User: What is the target, and where does the binder sit?

Advisor: It is nucleoside 2-deoxyribosyltransferase. The site is a largely hydrophobic helical surface, edged by charged residues and adjoining a patch of strands.

User: Here is the target: MERSMILYLSGPITGVDNYQEIFRTARGRLAAMGYKVINPAEMIGVLHEGASYEDFLDIDLALLAKADVLVQLPDWEGSRGANRELGFALGTDKIVVSLDSLLGGGDDHGPAGDL

And the starting 64-residue minibinder: SDELEEKFKKILKKFRKKKVESEDELKELMSEVKKEYGIDDDDLDFIIIYIVLKALLEKKKKKQ

Folding the sequences together gives this model.
């Protein structure tokens, strides 16, 4: 592609005390690889006075709509928000990939598959 | 990311003070912001803020 791919971070927020750090760290690592990264967790603290929780969920989908790739953070399977975002991504033919796959170079056919 | 949050807070304040009610008004605001804050070097921040404000505008219209 002539432009950098835009990645969107999808993962659990509710009930996760350090979600902001988890999302921020993931963004930092992917940005260092040259990706453009949307971290939706950055907007929660800014929007709380101006938007309801339902508004925030809709905003997240609008941001995801601009991304090329949905990146699944660890423990996404139990997150209702992350599963909604997965459904949207699959319905709009976005690339879906785990964070671990991207950080490992997207390569699980390395020297030893049983590591 | 702290930089994005600070940019957004300032722009959100202007968005509300100017009582932006249409996408044309939003585009005017964002054009002024681009010039004033020099955010054209990071198009993603500009895109993110625009999308968020557009979504807030559309939600406001639905409640009316």
């Amino acid at each position: 592609m002539e432009r950098s791919m835009i990645l969107y971070l999808s993962g659990p927020i509710t009930g996760v005390d350090n979600y902001q750090e988890i999302f921020r760290t993931a963004r930092g690592r992917l940005a260092a690889m040259g990706y453009k990264v949307i971290n939706p967790a950055e907007m929660i603290g800014v929007l709380h006075e101006g938007a309801s929780y339902e508004d925030f969920l809709d905003i997240d989908l609008a941001l995801l709509a601009k991304a090329d790739v949905l990146v699944q953070l660890p423990d996404w399977e139990g997150s209702r928000g992350a599963n909604r975002e997965l459904g949207f991504a699959l319905g709009t033919d976005k690339i879906v990939v785990s964070l671990d796959s991207l950080l490992g170079g997207g390569d699980d056919h390395g020297p030893a598959g049983d590591l | 990311s702290d930089e994005l949050e600070e940019k957004f807070k300032k722009i959100l304040k202007k968005f509300r003070k100017k009582k932006v009610e249409s996408e044309d008004e939003l585009k005017e605001l964002m054009s002024e912001v681009k010039k004033e804050y020099g955010i054209d070097d990071d198009d993603l921040d500009f895109i993110i803020i625009y999308i968020v404000l557009k979504a807030l505008l559309e939600k406001k219209k639905k409640k009316q």

Advisor: Every structure and outcome here is computed, with a prediction rather than an experiment deciding each comparison. Edits are to the binder, and each design is compared with the incumbent, the best so far.

User: Binder K9 in helix 1 touches target V46, and A55 in helix 3 grazes target I59. Does K9→R + A55→V improve binding?

Advisor: Yes, it is a predicted improvement and becomes the incumbent. R9 adds a hydrogen bond to the target's G45 backbone, and V55 rests against target D58 and I59. Either could explain the gain.

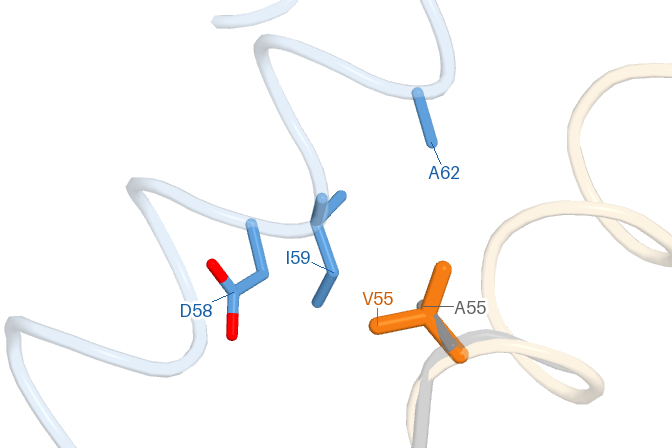
A55→V beside target D58, I59 and A62, with the old side chain gray, the new one orange and target residues blue. These views use one predicted model apiece and draw its polar contacts as dashes; the text goes by what most predictions agree on, which may be fewer bonds.

User: How does E5→Q + L44→I + I47→V + V52→Y alter the interaction? E5 touches target V46, L44 the target strands (I6, K36, V37, I38), I47 target K66, and V52 target M43, L47 and I59.

Advisor: The modelled interaction is diminished. Y52 gains a hydrogen bond to the target's H48 backbone, but I44 keeps only target I38, and R9's bond disappears. Lost strand coverage may outweigh the gains.

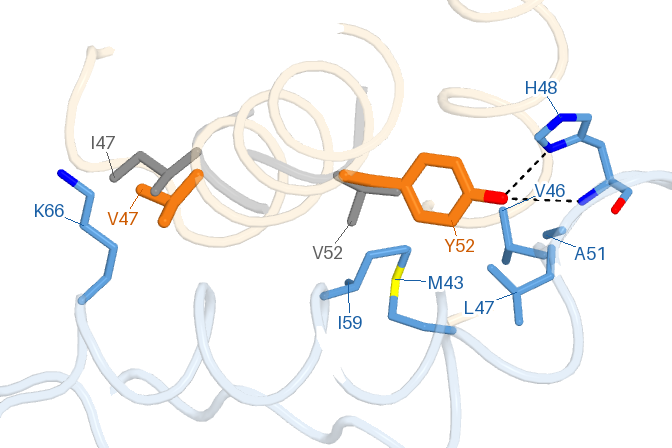
V52→Y and I47→V near target M43, L47, H48, I59 and K66.

User: I51 lies against target A62, L63 and K66. What does I51→W do to affinity?

Advisor: It sharply reduces predicted affinity. W51 reaches only target K66, probably because its ring is too bulky to settle against the helix.

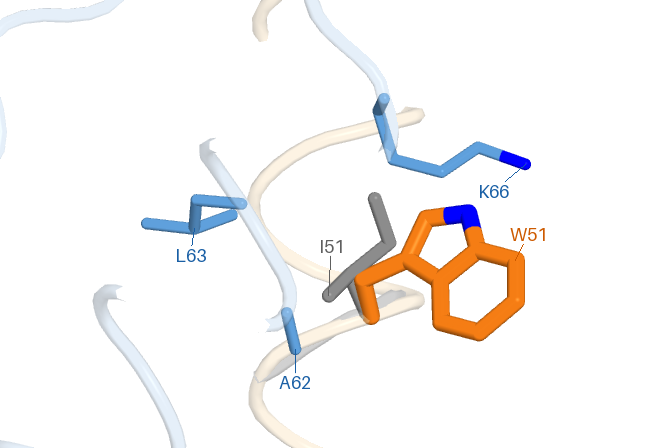
I51→W beside target A62, L63 and K66.

User: L12 brushes target V46 and L47. Is L12→G an improvement?

Advisor: No, a predicted regression. G12 only skims target V46, while L4 loses target M43 and R9 its hydrogen bond. Glycine may loosen helix 1.

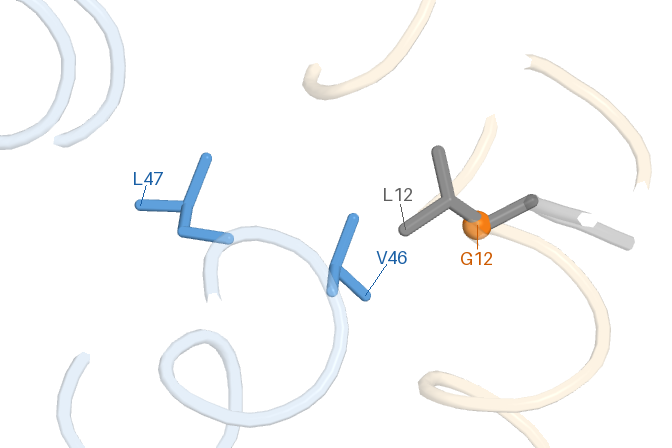
L12→G beside target V46 and L47.

User: E5 touches target V46, and loop residue D42 grazes target K36. How does E5→F + D42→W change the interaction?

Advisor: It is predicted to weaken. F5 adds target G45, but R9's bond there goes, and W42 stays peripheral. The phenylalanine may displace the arginine.

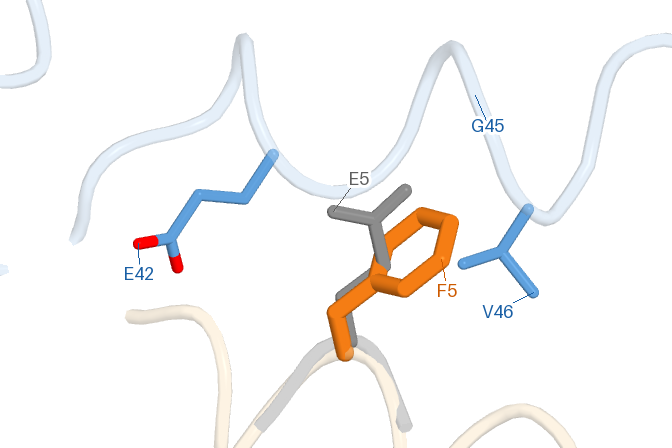
E5→F beside target E42, G45 and V46.

User: I48 contacts target I38, M43 and L63, and I51 target A62, L63 and K66. What does I48→P + I51→Y do to affinity?

Advisor: Predicted affinity falls steeply, and the binder cannot be placed reliably. Proline may disrupt helix 3, and tyrosine may crowd the site.

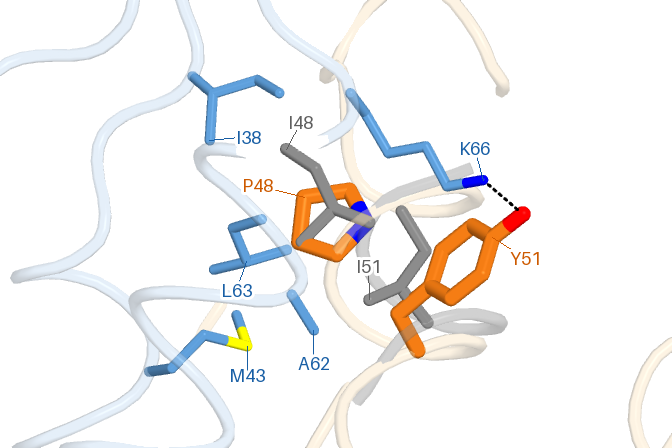
I48→P and I51→Y with target I38, M43, A62, L63 and K66.

User: Does L4→M + D42→E + I48→L + V52→E improve binding? L4 touches target M43, D42 skims target K36, and I48 and V52 together cover target I38, M43, L47, I59 and L63.

Advisor: No, it is a large predicted regression, with no dependable binding arrangement. The charge of E52 among hydrophobic residues is a plausible cause, though not isolated.

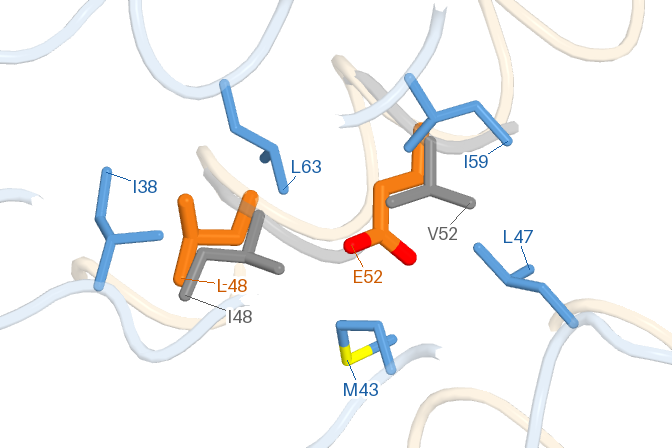
V52→E and I48→L with target I38, M43, L47, I59 and L63.

User: How does L4→F alone alter the interaction, given L4's contact with target M43?

Advisor: The modelled interaction is enhanced, making this the incumbent. F4 spans target E42 and M43, and V52 gains target L63. The broader ring probably covers this edge better.

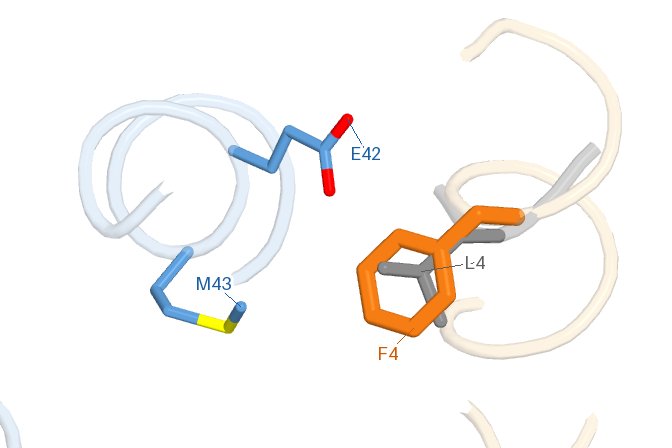
L4→F beside target E42 and M43.

User: L56 touches target L47, D55 and I59. What does L56→F do to affinity?

Advisor: It reduces predicted affinity. F56 keeps target L47 but trades D55 and I59 for A51, apparently a poorer fit.

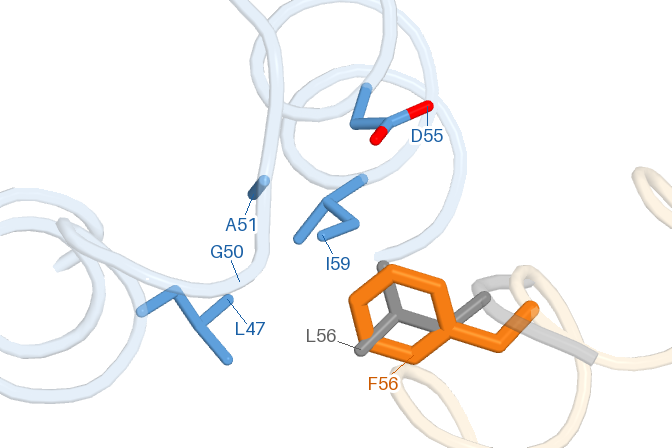
L56→F near target L47, A51, D55 and I59.

User: L44 covers the target strands, and I48 target I38, M43 and L63. Is L44→W + I48→Y an improvement?

Advisor: No, predicted binding is much worse. W44 and Y48 hydrogen-bond to the target backbone at V37 and N39, respectively, but Y48 loses target M43 and L63, and F4 loses M43. The new bonds seemingly cannot replace that hydrophobic packing.

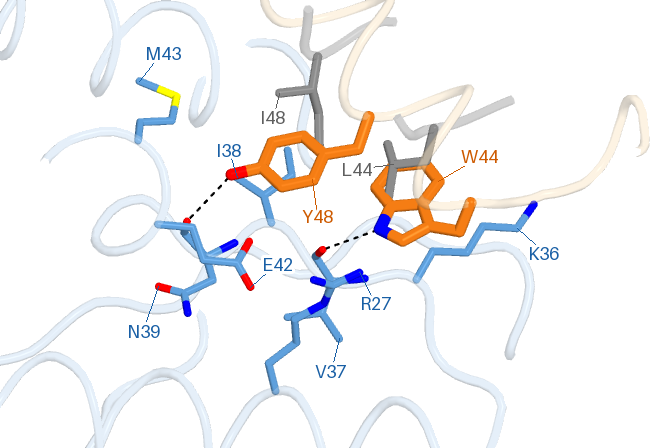
L44→W and I48→Y near target K36, V37, I38, N39 and M43.

User: How does S1→P + R16→A + I51→V + V55→R affect the interaction? S1's backbone hydrogen-bonds to target E42, R16 brushes target L47 and G50, I51 meets target A62, L63 and K66, and V55 target D58 and I59.

Advisor: It is greatly diminished in the prediction. P1 and A16 make no lasting contact, V51 keeps its partners, and R55 swaps target D58 for A62. V52 and L56 also lose contacts, so the long arginine may unsettle helix 3.

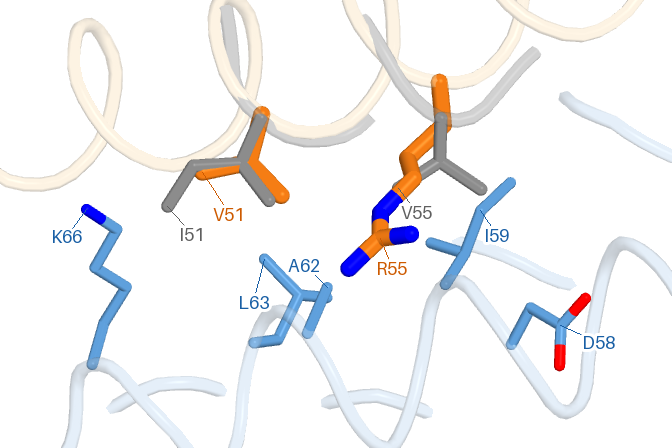
I51→V and V55→R beside target D58, I59, A62, L63 and K66.

User: What does F4→Y + E5→H + L44→I + V55→A do to affinity? F4 touches target E42 and M43, E5 target V46, L44 the strands, and V55 target D58 and I59.

Advisor: It cuts predicted affinity heavily. Y4 loses target E42, I44 loses target V37 and I38, A55 only grazes target I59, and R9 disengages. The damage may be cumulative.

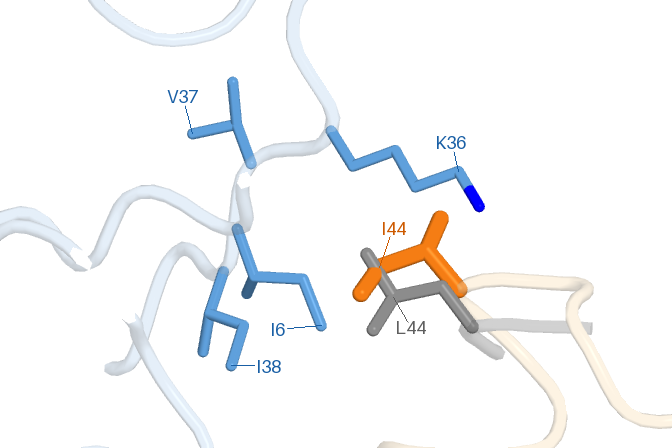
L44→I beside target I6, K36, V37 and I38.

User: Does L44→Q + L56→M improve binding? L44 sits on the target strands, and L56 on target L47, D55 and I59.

Advisor: No, a large regression is predicted. Q44 retains only target K36, and M56 only target L47. Polar glutamine probably suits the hydrophobic strand patch poorly.

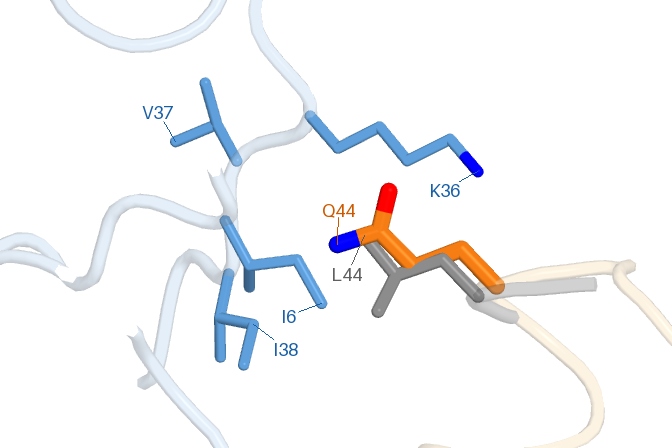
L44→Q beside target I6, K36, V37 and I38.

User: How does F4→L + F8→M + D42→S + L44→Y alter the interaction? F4 touches target E42 and M43, F8 target M43 and V46, D42 skims target K36, and L44 covers the strands.

Advisor: The computed interaction is much weaker. M8 keeps its partners, but L4 loses target E42, S42 disengages, and Y44 holds only target K36. Giving up F4 and the strand coverage probably both matter.

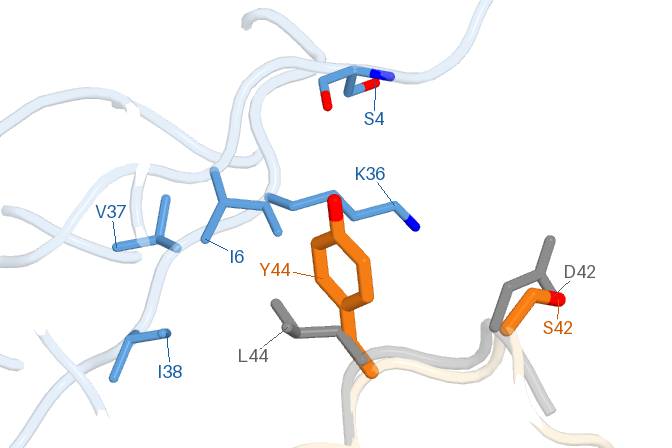
L44→Y and D42→S near target I6, K36, V37 and I38.

User: E5 touches target V46, and L44 the strands. What does E5→Q + L44→D do to affinity?

Advisor: It greatly reduces predicted affinity. Q5 keeps target V46, but D44 hardly reaches target K36, and I48 loses target L63. A short, charged side chain likely cannot replace leucine's packing, even near a lysine.

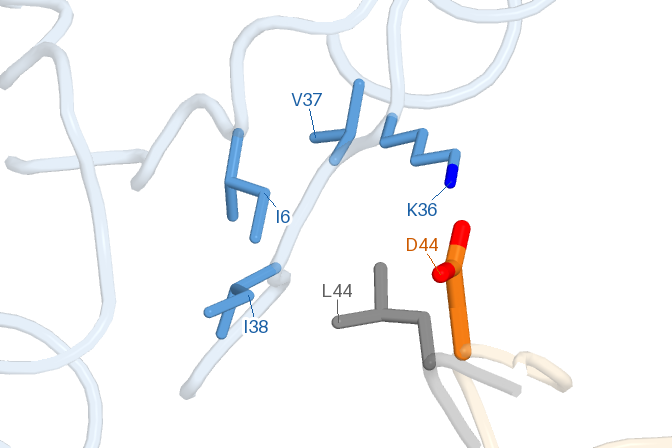
L44→D beside target I6, K36, V37 and I38.

User: L12 now rests on target L47, and L56 on target L47, D55 and I59. Is L12→V + L56→Q an improvement?

Advisor: No, it is predicted to be far worse. V12 loses contact, Q56 makes only glancing ones, and F4, F8 and R9 each lose an interaction. Target L47 seems to need substantial hydrophobic neighbours.

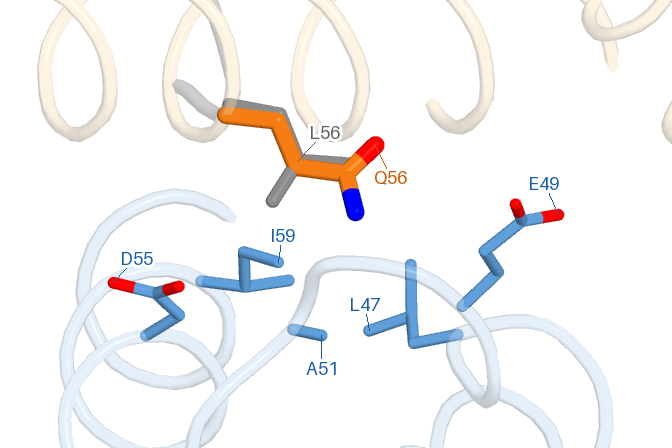
L56→Q near target L47, A51, D55 and I59.

User: S1's backbone bonds to target E42, and F4 covers target E42 and M43. How does S1→F + F4→Q change the interaction?

Advisor: The modelled interaction is strongly diminished. F1 finds no stable partner, and Q4 just brushes target R27 and E42. Losing the ring against target M43 probably contributes.

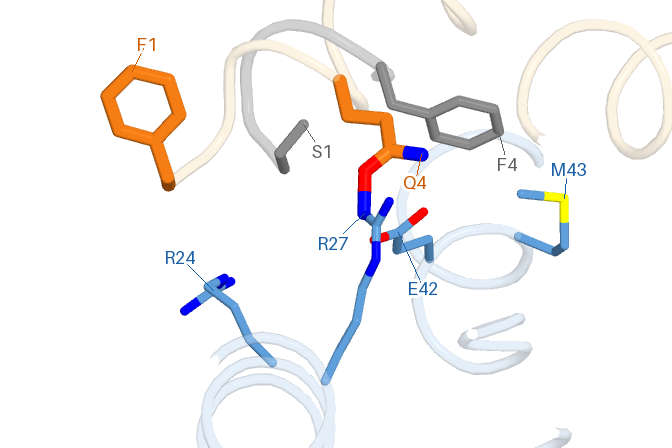
S1→F and F4→Q near target R24, R27, E42 and M43.

User: What does E5→Q + D24→E + I51→T + L56→F do to affinity? E5 touches target V46, D24 in helix 2 has no regular partner, I51 meets target A62, L63 and K66, and L56 target L47, D55 and I59.

Advisor: It raises predicted affinity, and this becomes the incumbent. Q5 keeps target V46, E24 stays off the interface, T51 retains target A62 and L63, and D42's backbone bonds to target K36. F56, unfavorable alone, now holds target I59 as well as L47, so its fit may depend on the other edits. With several contacts also lost, the gain has no clear explanation.

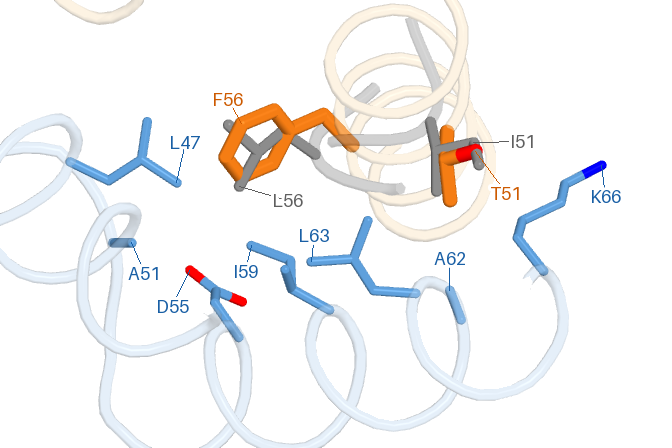
I51→T and L56→F near target L47, I59, A62, L63 and K66.

User: Which design is best overall?

Advisor: That last one, predicted to bind far better than the start. It carries L4→F + E5→Q + K9→R + D24→E + I51→T + A55→V + L56→F.

Its sequence is: SDEFQEKFRKILKKFRKKKVESEEELKELMSEVKKEYGIDDDDLDFIIIYTVLKVFLEKKKKKQ

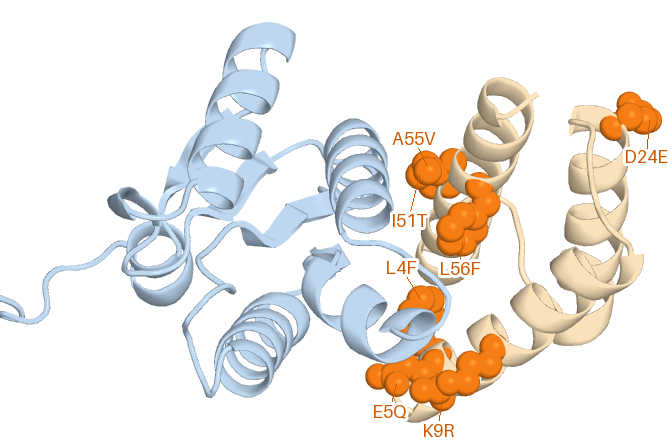
The final complex, with the target pale blue, the binder pale orange and side chains that differ from the start as orange spheres.

User: What does this target want from a binder?

Advisor: The predictions favor hydrophobic packing from two helices. In helix 1, F4 and F8 cover target M43 and its neighbours, with F4 the only gain traced to a single edit. Leucine at binder position 12 fares better than glycine.

In helix 3, they favor L44 on the target strands, I48 against target I38, M43 and L63, and compact V52 and V55 against target I59. Binder position 51 suits a modest side chain such as threonine or isoleucine, and position 56 leucine or, in the right context, phenylalanine. At the edge, binder K59 forms salt bridges with target D55 and D58.

The predictions disfavor large rings at binder positions 48, 51 and 52, proline within helix 3, and polar residues at 4, 44, 52 and 56, though most of that evidence comes from combined edits. Every design replacing L44 fares worse, and new hydrogen bonds do not appear to compensate for lost hydrophobic contact.